A nanobody against a DUF1491 family protein

The target is a DUF1491 family protein from Rhodospirillales.

Target sequence: MDSVSWDEERIASHVWIMAGIRSSNQRGIPAMLRHRGEAMSGLLLLKIALLDGTARAYTQQRDLDGRLGWMGVPRDEALPEPEIEAYLERTLARDPDLWLVEVEDPQGRNPFAETALG

Starting nanobody, numbered sequentially along the chain: QVQLVESGGGLVQAGDSLRLSCAASGLTSGIFIMGWFRQAPGREREFVASILWDDGTTYGTDSVKGRFAISRDNAKNTMYLQMNSLKPEDTAVYYCAAGELLGPGKLKAYWGQGTQVTVSS

Co-folded model of the target and the binder:
Amino acid sequence: MDSVSWDEERIASHVWIMAGIRSSNQRGIPAMLRHRGEAMSGLLLLKIALLDGTARAYTQQRDLDGRLGWMGVPRDEALPEPEIEAYLERTLARDPDLWLVEVEDPQGRNPFAETALG
Amino acid sequence: QVQLVESGGGLVQAGDSLRLSCAASGLTSGIFIMGWFRQAPGREREFVASILWDDGTTYGTDSVKGRFAISRDNAKNTMYLQMNSLKPEDTAVYYCAAGELLGPGKLKAYWGQGTQVTVSS
């Protein structure tokens, strides 16, 4: 079992996810937690609602050096919101350890993309 | 300067309850999260529970779910851990921690000295 501390290089998921939500809201980009995942190491599934009936979604993946990146899911494009929601529902059913955050931004900005956490 | 002082530890029997307190001083506007960790002899320190300081949202590890509850009193700058239905495997030094978010992905942690909890059968 991996042990995790707040002063280690890897910050616990609940810390960086909730900090990201706080930062997004402070920047005027509404963000909300929709599903609590595993507190220490759960990965983030991100929905960005574009407010025109479509949304984009992203999942995290680590590269060979362990750095987090973002991959558009199910495809790297804006899709009808019901299609995105169906994908998110299936994905969470398979892996309830994932966190789900919803962001509302017509510009499609990912508020987690600029952080050292992402 | 942030200082954290734990209290409430002790020797109890399995099934008993204890309430740990963490009195914090030197907190200004910068603390993002507080929490409890524990370390048993020969084991790595492990996360127990945490609470976001401004809105009171809580998180807890699975092994204590339903038995331990974290809470806060912001007026007193004090965090609590209510520990019910204690088991021998809960025996550990319990540490209070506070996290100051310095920027994206940068957390500065502050630690108390720890309080011993011993649960005998």
């Amino acid at each position: 079992m991996d042990s995790v501390s707040w002063d280690e290089e890897r910050i616990a998921s609940h810390v960086w996810i909730m900090a990201g939500i706080r930062s997004s809201n402070q920047r005027g980009i509404p963000a909300m937690l929709r599903h609590r995942g595993e507190a220490m190491s759960g990965l983030l599934l991100l929905k960005i609602a574009l407010l025109d009936g479509t949304a984009r979604a992203y999942t995290q993946q680590r590269d060979l050096d362990g750095r987090l990146g973002w991959m558009g899911v199910p495809r790297d494009e804006a899709l009808p919101e019901p299609e995105i929601e169906a994908y998110l529902e299936r994905t969470l059913a398979r892996d309830p350890d994932l966190w789900l955050v919803e962001v509302e931004d017509p510009q499609g900005r990912n508020p987690f993309a600029e952080t050292a956490l992402g | 300067q942030v200082q954290l002082v734990e209290s409430g530890g002790g020797l109890v029997q399995a099934g008993d309850s204890l309430r740990l307190s963490c009195a914090a001083s030197g907190l200004t506007s910068g603390i993002f999260i507080m929490g409890w960790f524990r370390q048993a002899p020969g084991r790595e320190r492990e996360f127990v529970a945490s609470i976001l300081w401004d809105d009171g949202t809580t998180y807890g590890t699975d092994s204590v779910k339903g038995r331990f509850a974290i809470s806060r009193d912001n007026a007193k700058n004090t965090m609590y851990l209510q520990m019910n239905s204690l088991k021998p495997e809960d025996t550990a030094v319990y540490y209070c921690a506070a996290g100051e978010l310095l920027g994206p992905g940068k957390l500065k942690a502050y630690w108390g000295q720890g309080t011993q909890v011993t649960v005998s059968s």

All structures and outcomes here are computed predictions, untested by experiment.

The first design makes the substitutions Phe32→Gln and Gly105→Ile in the binder. Phe32, in CDR1, rests against the target's Val15, Met18, Ala19 and Arg22, while Gly105, in CDR3, only grazes the surface. The predicted outcome is a loss of affinity. No reliable pose emerges, perhaps because polar glutamine suits that largely hydrophobic patch poorly.

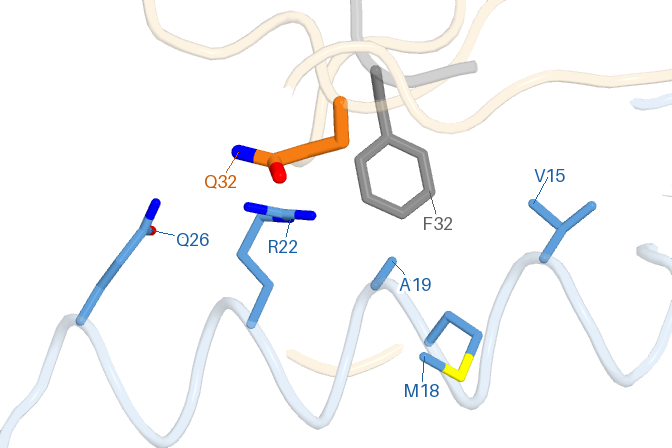
Phe32→Gln near the target's Met18, Ala19 and Arg22, with the old side chain gray, the new one orange and target residues blue. In every panel, a dashed line is a polar contact in that particular model; the discussion ignores those that don't recur across predictions.

Again from the starting nanobody, Asp54→Gly is paired with Gly105→Arg. Asp54, in CDR2, forms a salt bridge with the target's Arg22. Predicted binding stays about where it was, and neither substitution is kept. The bridge disappears while Arg105 settles against the target's Trp16, so either the bridge is dispensable or the new contact compensates.

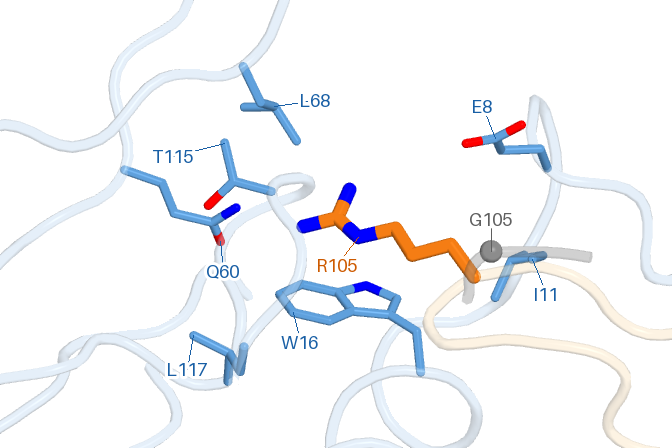
Gly105→Arg near the target's Ile11, Trp16 and Thr115.

Phe32→Tyr adds a hydroxyl to the ring beside the target's Ala19, and Thr58→Asn alters a CDR2 residue whose backbone hydrogen-bonds to the target's Arg36. The pair makes a worse predicted binder. Its placement is uncertain, but burying a hydroxyl without a partner could be costly.

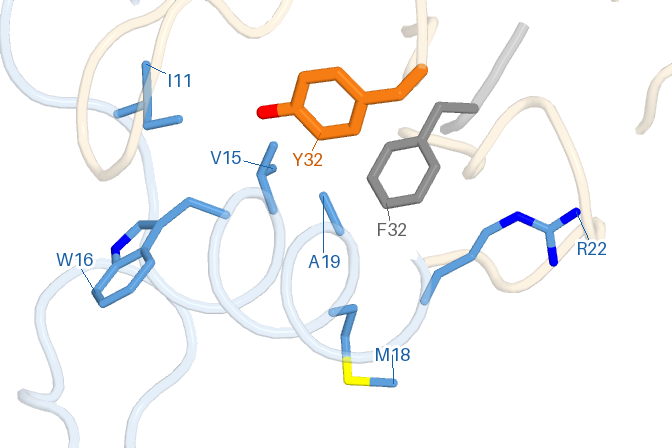
Phe32→Tyr beside the target's Val15, Ala19 and Arg22.

Phe32→Leu and Leu52→Met, the latter in CDR2, change two side chains that share the target's Met18. A loss of affinity is predicted, with no dependable pose. A smaller side chain at 32 and a more flexible one at 52 may cover this helix less snugly.

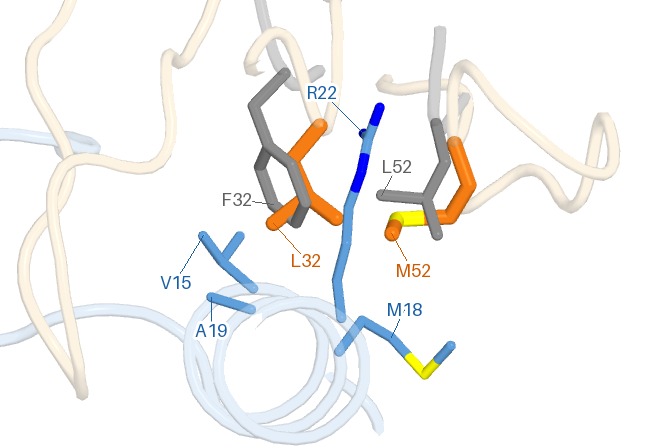
Phe32→Leu and Leu52→Met around the target's Met18 and Ala19.

Trp53→Val in CDR2 and Lys106→Arg in CDR3 replace residues with no lasting hold on the target. For this pair, modelled binding gets worse. The complex is poorly defined, and the contacts do not explain the loss.

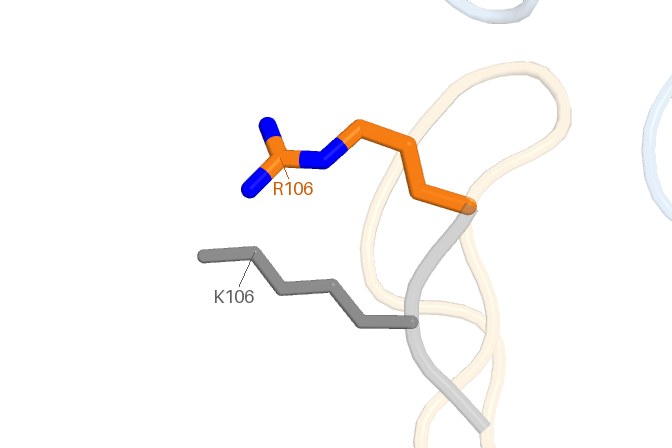
Lys106→Arg, with no target residue near enough to be drawn.

Met34→Asn comes with Tyr59→Trp. Met34, in CDR1, brushes the target's Trp6, while Tyr59, in CDR2, sits among its His14, Met18, Arg36 and Trp99. The result is expected to be a weaker binder, and it cannot be placed with confidence. Tryptophan may be too bulky here, or asparagine may disturb a position that usually faces the nanobody's core.

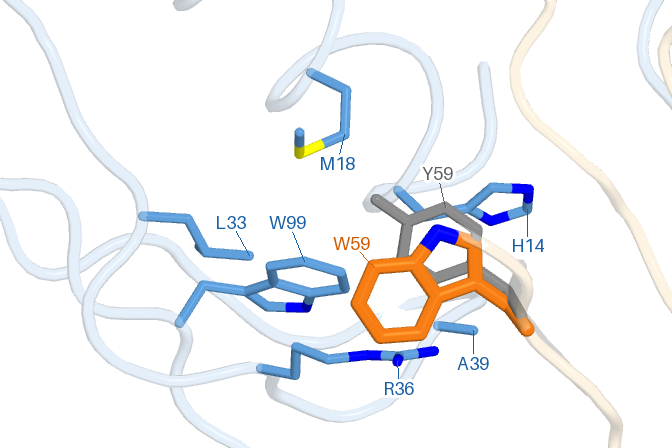
Tyr59→Trp laid onto the earlier design's pose, near the target's His14, Arg36 and Trp99.

Ile33→Asp in CDR1 and Ser50→Val in CDR2 alter two neighbours of the target's Trp6; Ser50 also hydrogen-bonds to the target's His14. The prediction is lower affinity, leaving the starting nanobody as the best design so far. No clear pose is found. A charge beside the indole and the loss of the serine hydroxyl are both plausible penalties.

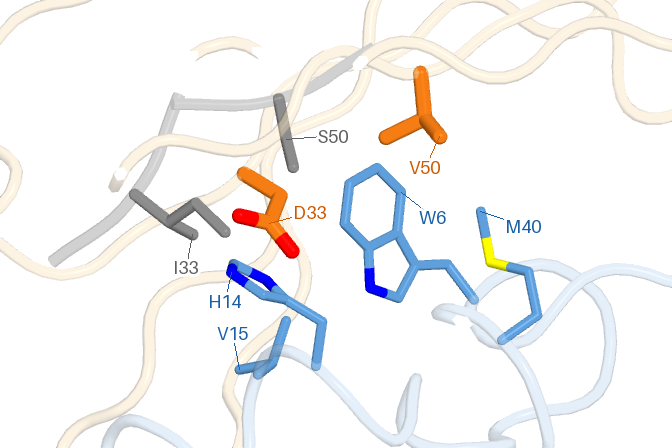
Ile33→Asp and Ser50→Val near the target's Trp6 and His14.

Trp53→Val, at a position without stable contacts, now accompanies Ala109→Tyr in CDR3, where alanine touches the target's Trp6. Predicted binding gets better, and both substitutions are carried forward. Tyr109 keeps that contact, and the binder's Leu101 gains one with the target's Arg22. An aromatic ring probably offers tryptophan more surface than a methyl group does, although the tyrosine is never tested alone.

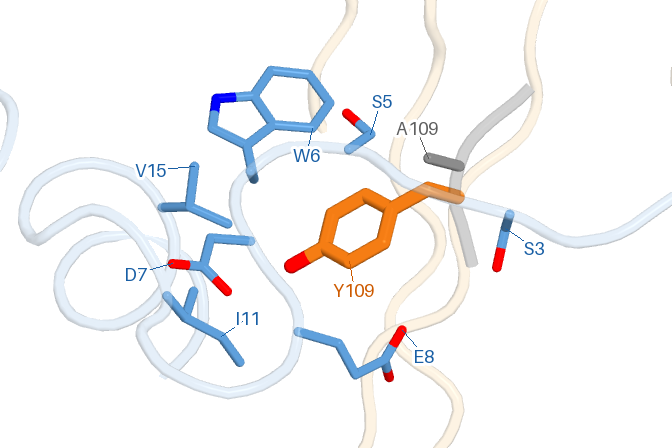
Ala109→Tyr beside the target's Ser3, Trp6 and Ile11.

On this new background, Asp54→Ser replaces the salt-bridge partner of the target's Arg22, and Gly105→Leu enlarges a residue that skims its Glu114 and Thr115. This is a far worse predicted binder, with no settled pose. Since an earlier design tolerates losing the bridge, a poor fit of leucine in the loop may contribute.

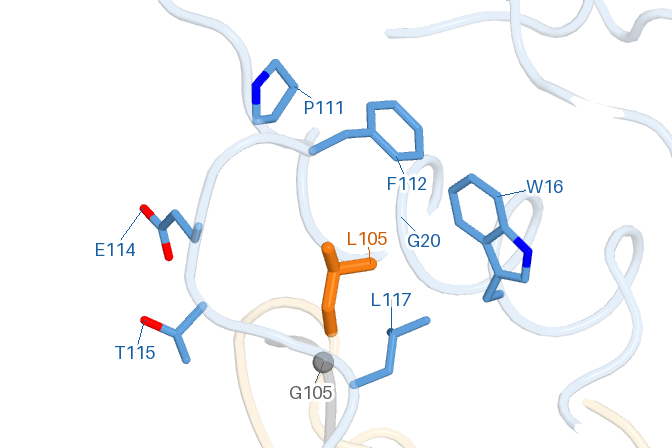
Gly105→Leu near the target's Trp16, Glu114 and Thr115.

Phe32→Leu is next combined with Leu101→Lys in CDR3. Phe32 lies against the target's Ala19 and Arg22, and Leu101 against its Arg22 and Ser23. The computed outcome is a large loss of affinity. The geometry is uncertain, but lysine could be repelled by the arginine just as the neighbouring ring is withdrawn.

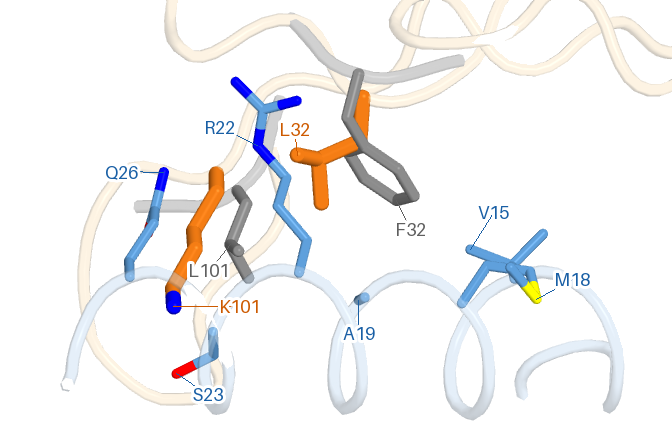
Leu101→Lys and Phe32→Leu laid onto the earlier design's pose, near the target's Arg22 and Ser23.

Ser29→Ala changes a CDR1 residue whose backbone hydrogen-bonds to the target's Arg22, while Tyr59→Arg replaces the ring among its His14, Arg36 and Trp99. Here, predicted binding gets much worse, and no trustworthy pose remains. Trading aromatic packing for a positive charge beside the target's Arg36 is a likely cause.

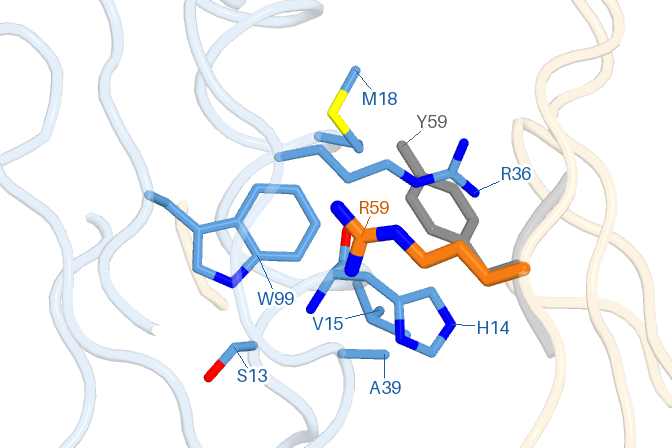
Tyr59→Arg laid onto the earlier design's pose, among the target's His14, Arg36 and Trp99.

Phe32→Tyr and Asp54→Glu each lengthen a side chain that meets the target's Arg22. Together they give a much weaker binder in the prediction, without a convincing pose. Both are conservative substitutions, which suggests that this site has little room to spare.

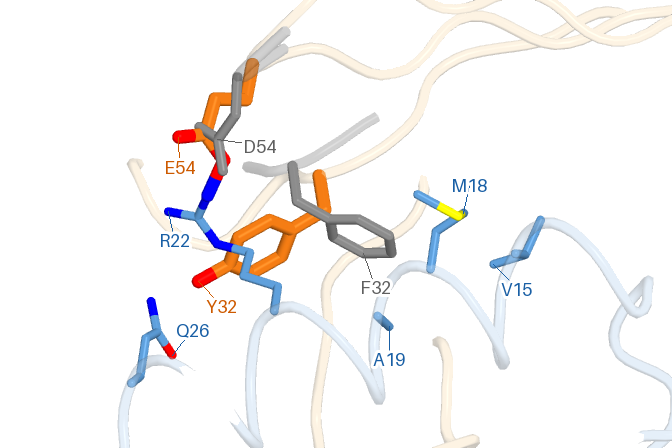
Phe32→Tyr and Asp54→Glu around the target's Ala19 and Arg22.

Tyr59→Phe removes a hydroxyl from the ring against the target's His14, Arg36 and Trp99, and Pro104→Asp replaces a CDR3 residue touching its Glu114. The predicted outcome is a large gain of affinity, making this the best design so far. Phe59 keeps its neighbours and adds the target's Ala39, Leu101 reaches the target's Ala19, and Asp104 makes no persistent contact. The site around position 59 may prefer a compact, nonpolar ring, though the two substitutions cannot be separated.

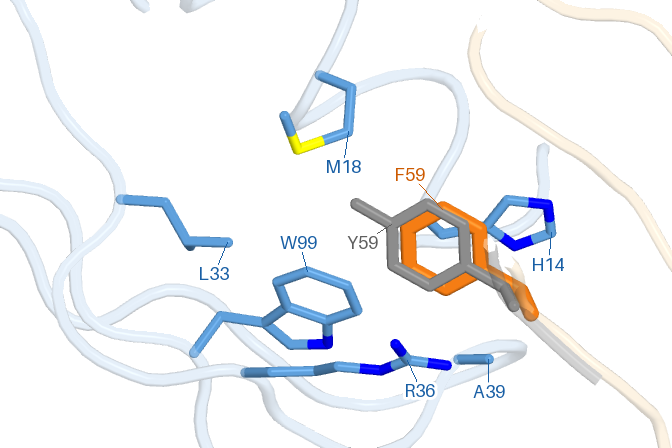
Tyr59→Phe among the target's His14, Arg36, Ala39 and Trp99.

Gly30→Glu in CDR1 and Ala98→Ile in CDR3 enlarge residues that lightly touch the target's Arg22 and Trp6, respectively. Modelled binding weakens, and the pair is dropped. Glu30 forms no salt bridge and Ile98 finds no stable partner. The binder also loses the Ser29 hydrogen bond and its contacts through Phe59 and Leu101 with the target's Ala39 and Ala19, suggesting that the added bulk displaces the loops.

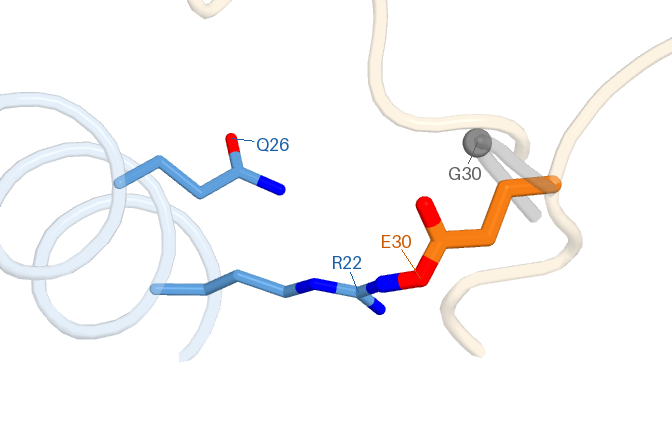
Gly30→Glu near the target's Arg22 and Gln26.

Leu52→Val shortens a side chain on the target's Met18, and Tyr109→Glu replaces the ring against its Ser3 and Trp6. The predicted binder is about as good as before and is not adopted. Val52 still reaches the methionine, while Glu109 hydrogen-bonds to the target's Ser5 and the backbone of its Trp6 and Asp7. These bonds and new framework contacts with the target's N-terminus may offset the lost ring and a reduced hold on its Arg22.

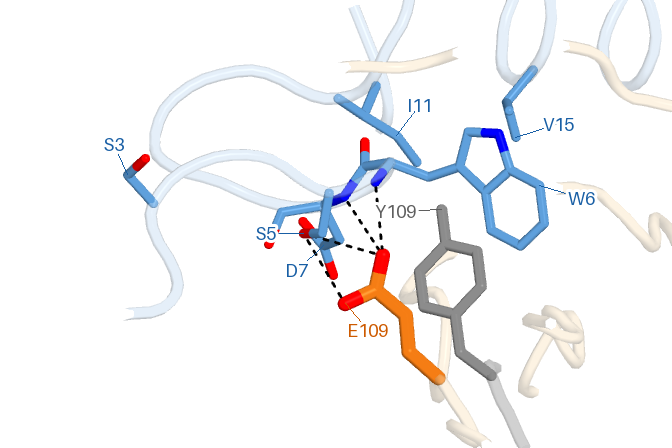
Tyr109→Glu beside the target's Ser5, Trp6 and Asp7.

Gly99→Val and Asp104→Pro both lie in CDR3, where Gly99 grazes the target's Trp6 and Asp104 has no regular partner. A gain of affinity is predicted, and both are kept. The pose shifts: the restored Pro104 meets the target's Arg27 and Glu114, and the binder's Gly105 and Leu107 form backbone-to-backbone hydrogen bonds with the target's Trp6 and Val4, respectively. Val99 only brushes the target's Val15, so the benefit may come from a stiffer, better-positioned loop.

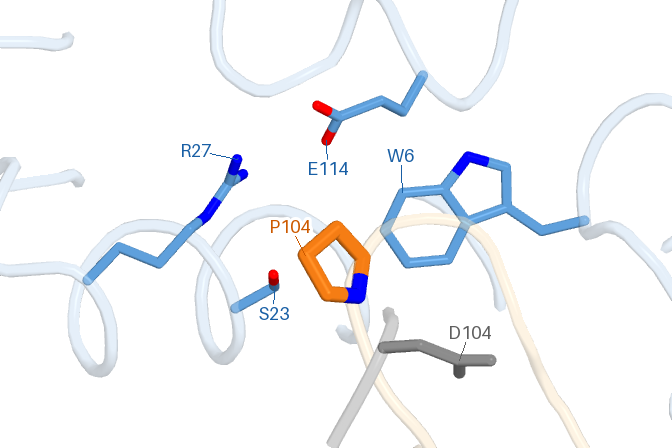
Asp104→Pro near the target's Arg27 and Glu114, with the old binder laid onto the new pose.

Ser29→Asp and Leu107→Tyr change residues whose backbones bond to the target's Arg22 and Val4; Leu107 also leans on its Trp6. The pair yields a poorer predicted binder and is set aside. In a shifted pose, Tyr107 lies against the target's Ile11, Val15, Trp16 and Ala19, and Asp29 scarcely reaches the arginine. The new packing apparently fails to repay the backbone bonds lost at binder positions 29, 105 and 107.

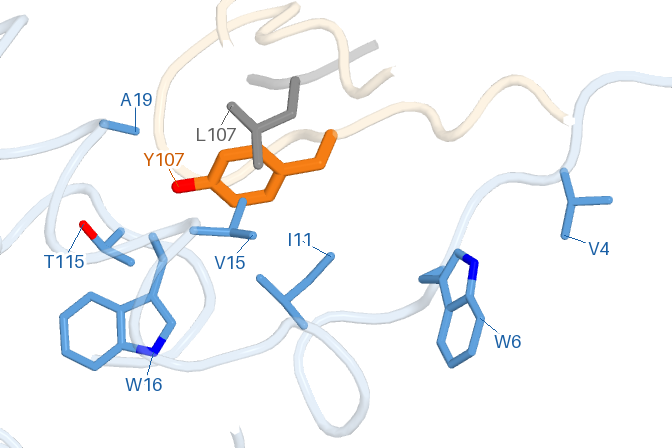
Leu107→Tyr among the target's Ile11, Val15, Trp16 and Ala19.

Phe32→Pro replaces the ring on the target's Met18, Ala19 and Arg22, and Gly105→Phe alters the residue bonded to its Trp6 backbone. Predicted affinity falls sharply, and the pose is unresolved. Proline restricts the backbone and phenylalanine lacks glycine's freedom, so either loop could be distorted.

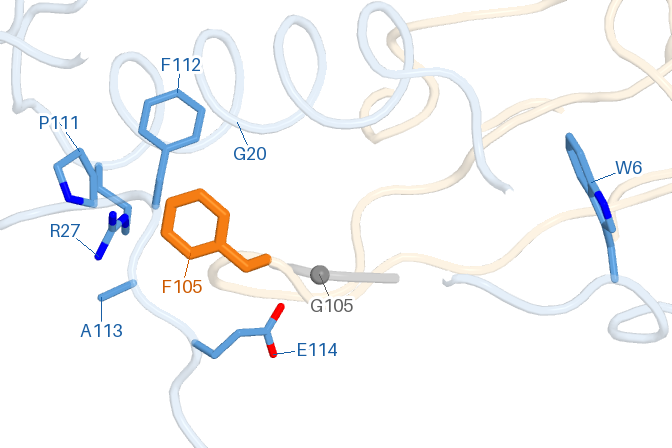
Gly105→Phe near the target's Trp6, Arg27 and Glu114.

Leu52→Gly removes a side chain resting on the target's Met18, and Leu107→Ile moves the branch point in a residue that engages its Val4 and Trp6. With these substitutions, computed binding gets worse. Gly52 loses its contact, Ile107 exchanges both partners for the target's Ile11, and the binder's Tyr109 leaves the target's Val4 and Ile11. Lost packing and the missing backbone bond may both contribute.

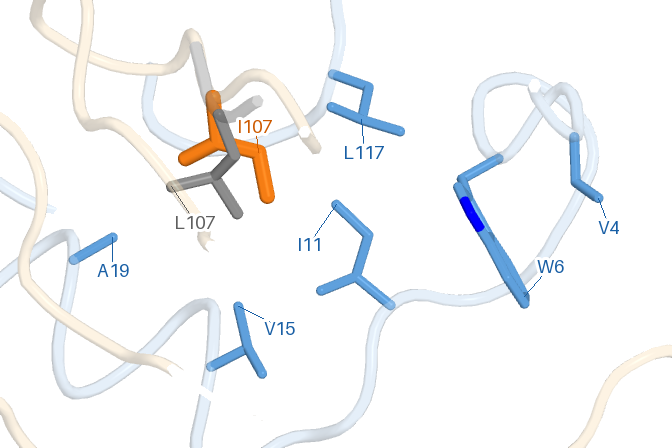
Leu107→Ile near the target's Val4, Trp6 and Ile11.

The best design overall carries Trp53→Val, Tyr59→Phe, Gly99→Val and Ala109→Tyr. It is predicted to bind far better than the starting nanobody, through a confidently modelled interface.

Final sequence: QVQLVESGGGLVQAGDSLRLSCAASGLTSGIFIMGWFRQAPGREREFVASILVDDGTTFGTDSVKGRFAISRDNAKNTMYLQMNSLKPEDTAVYYCAAVELLGPGKLKYYWGQGTQVTVSS

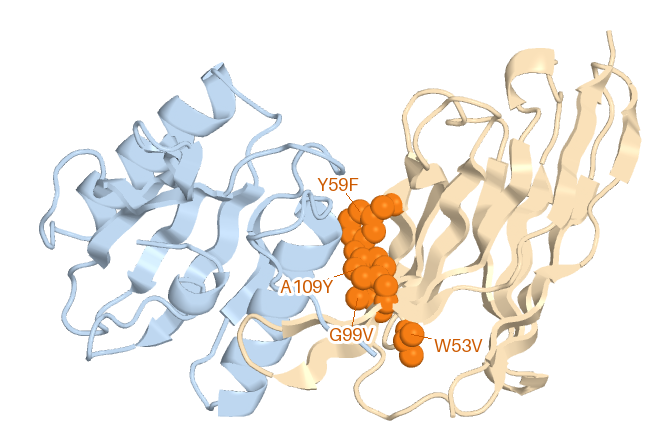
The final complex, with the target pale blue, the binder pale orange and side chains that differ from the start as orange spheres.

The predictions favor a binder that covers the target's helix from His14 to Ser23 with well-fitted nonpolar side chains: phenylalanine at 32 and 59, leucine or perhaps valine at 52, and leucine at 101. Polar contacts surround them, from Ser50 to the target's His14, from Asp54 and the Ser29 backbone to its Arg22, and from the Thr58 backbone to its Arg36. In CDR3 they favor Val99 together with Pro104, with Gly105 and Leu107 bonding to the backbone of the target's N-terminal loop. Tyrosine at 109 packs against that same loop, although hydrogen-bonding glutamate appears tolerated.

The predictions disfavor designs that replace Phe32, strip the side chain from 52, exchange Leu107, put large hydrophobic residues at 105 or tryptophan at 59, or introduce aspartate at 33 or positive charge at 59 or 101. Because every substitution is made with a partner, each of these preferences remains an inference.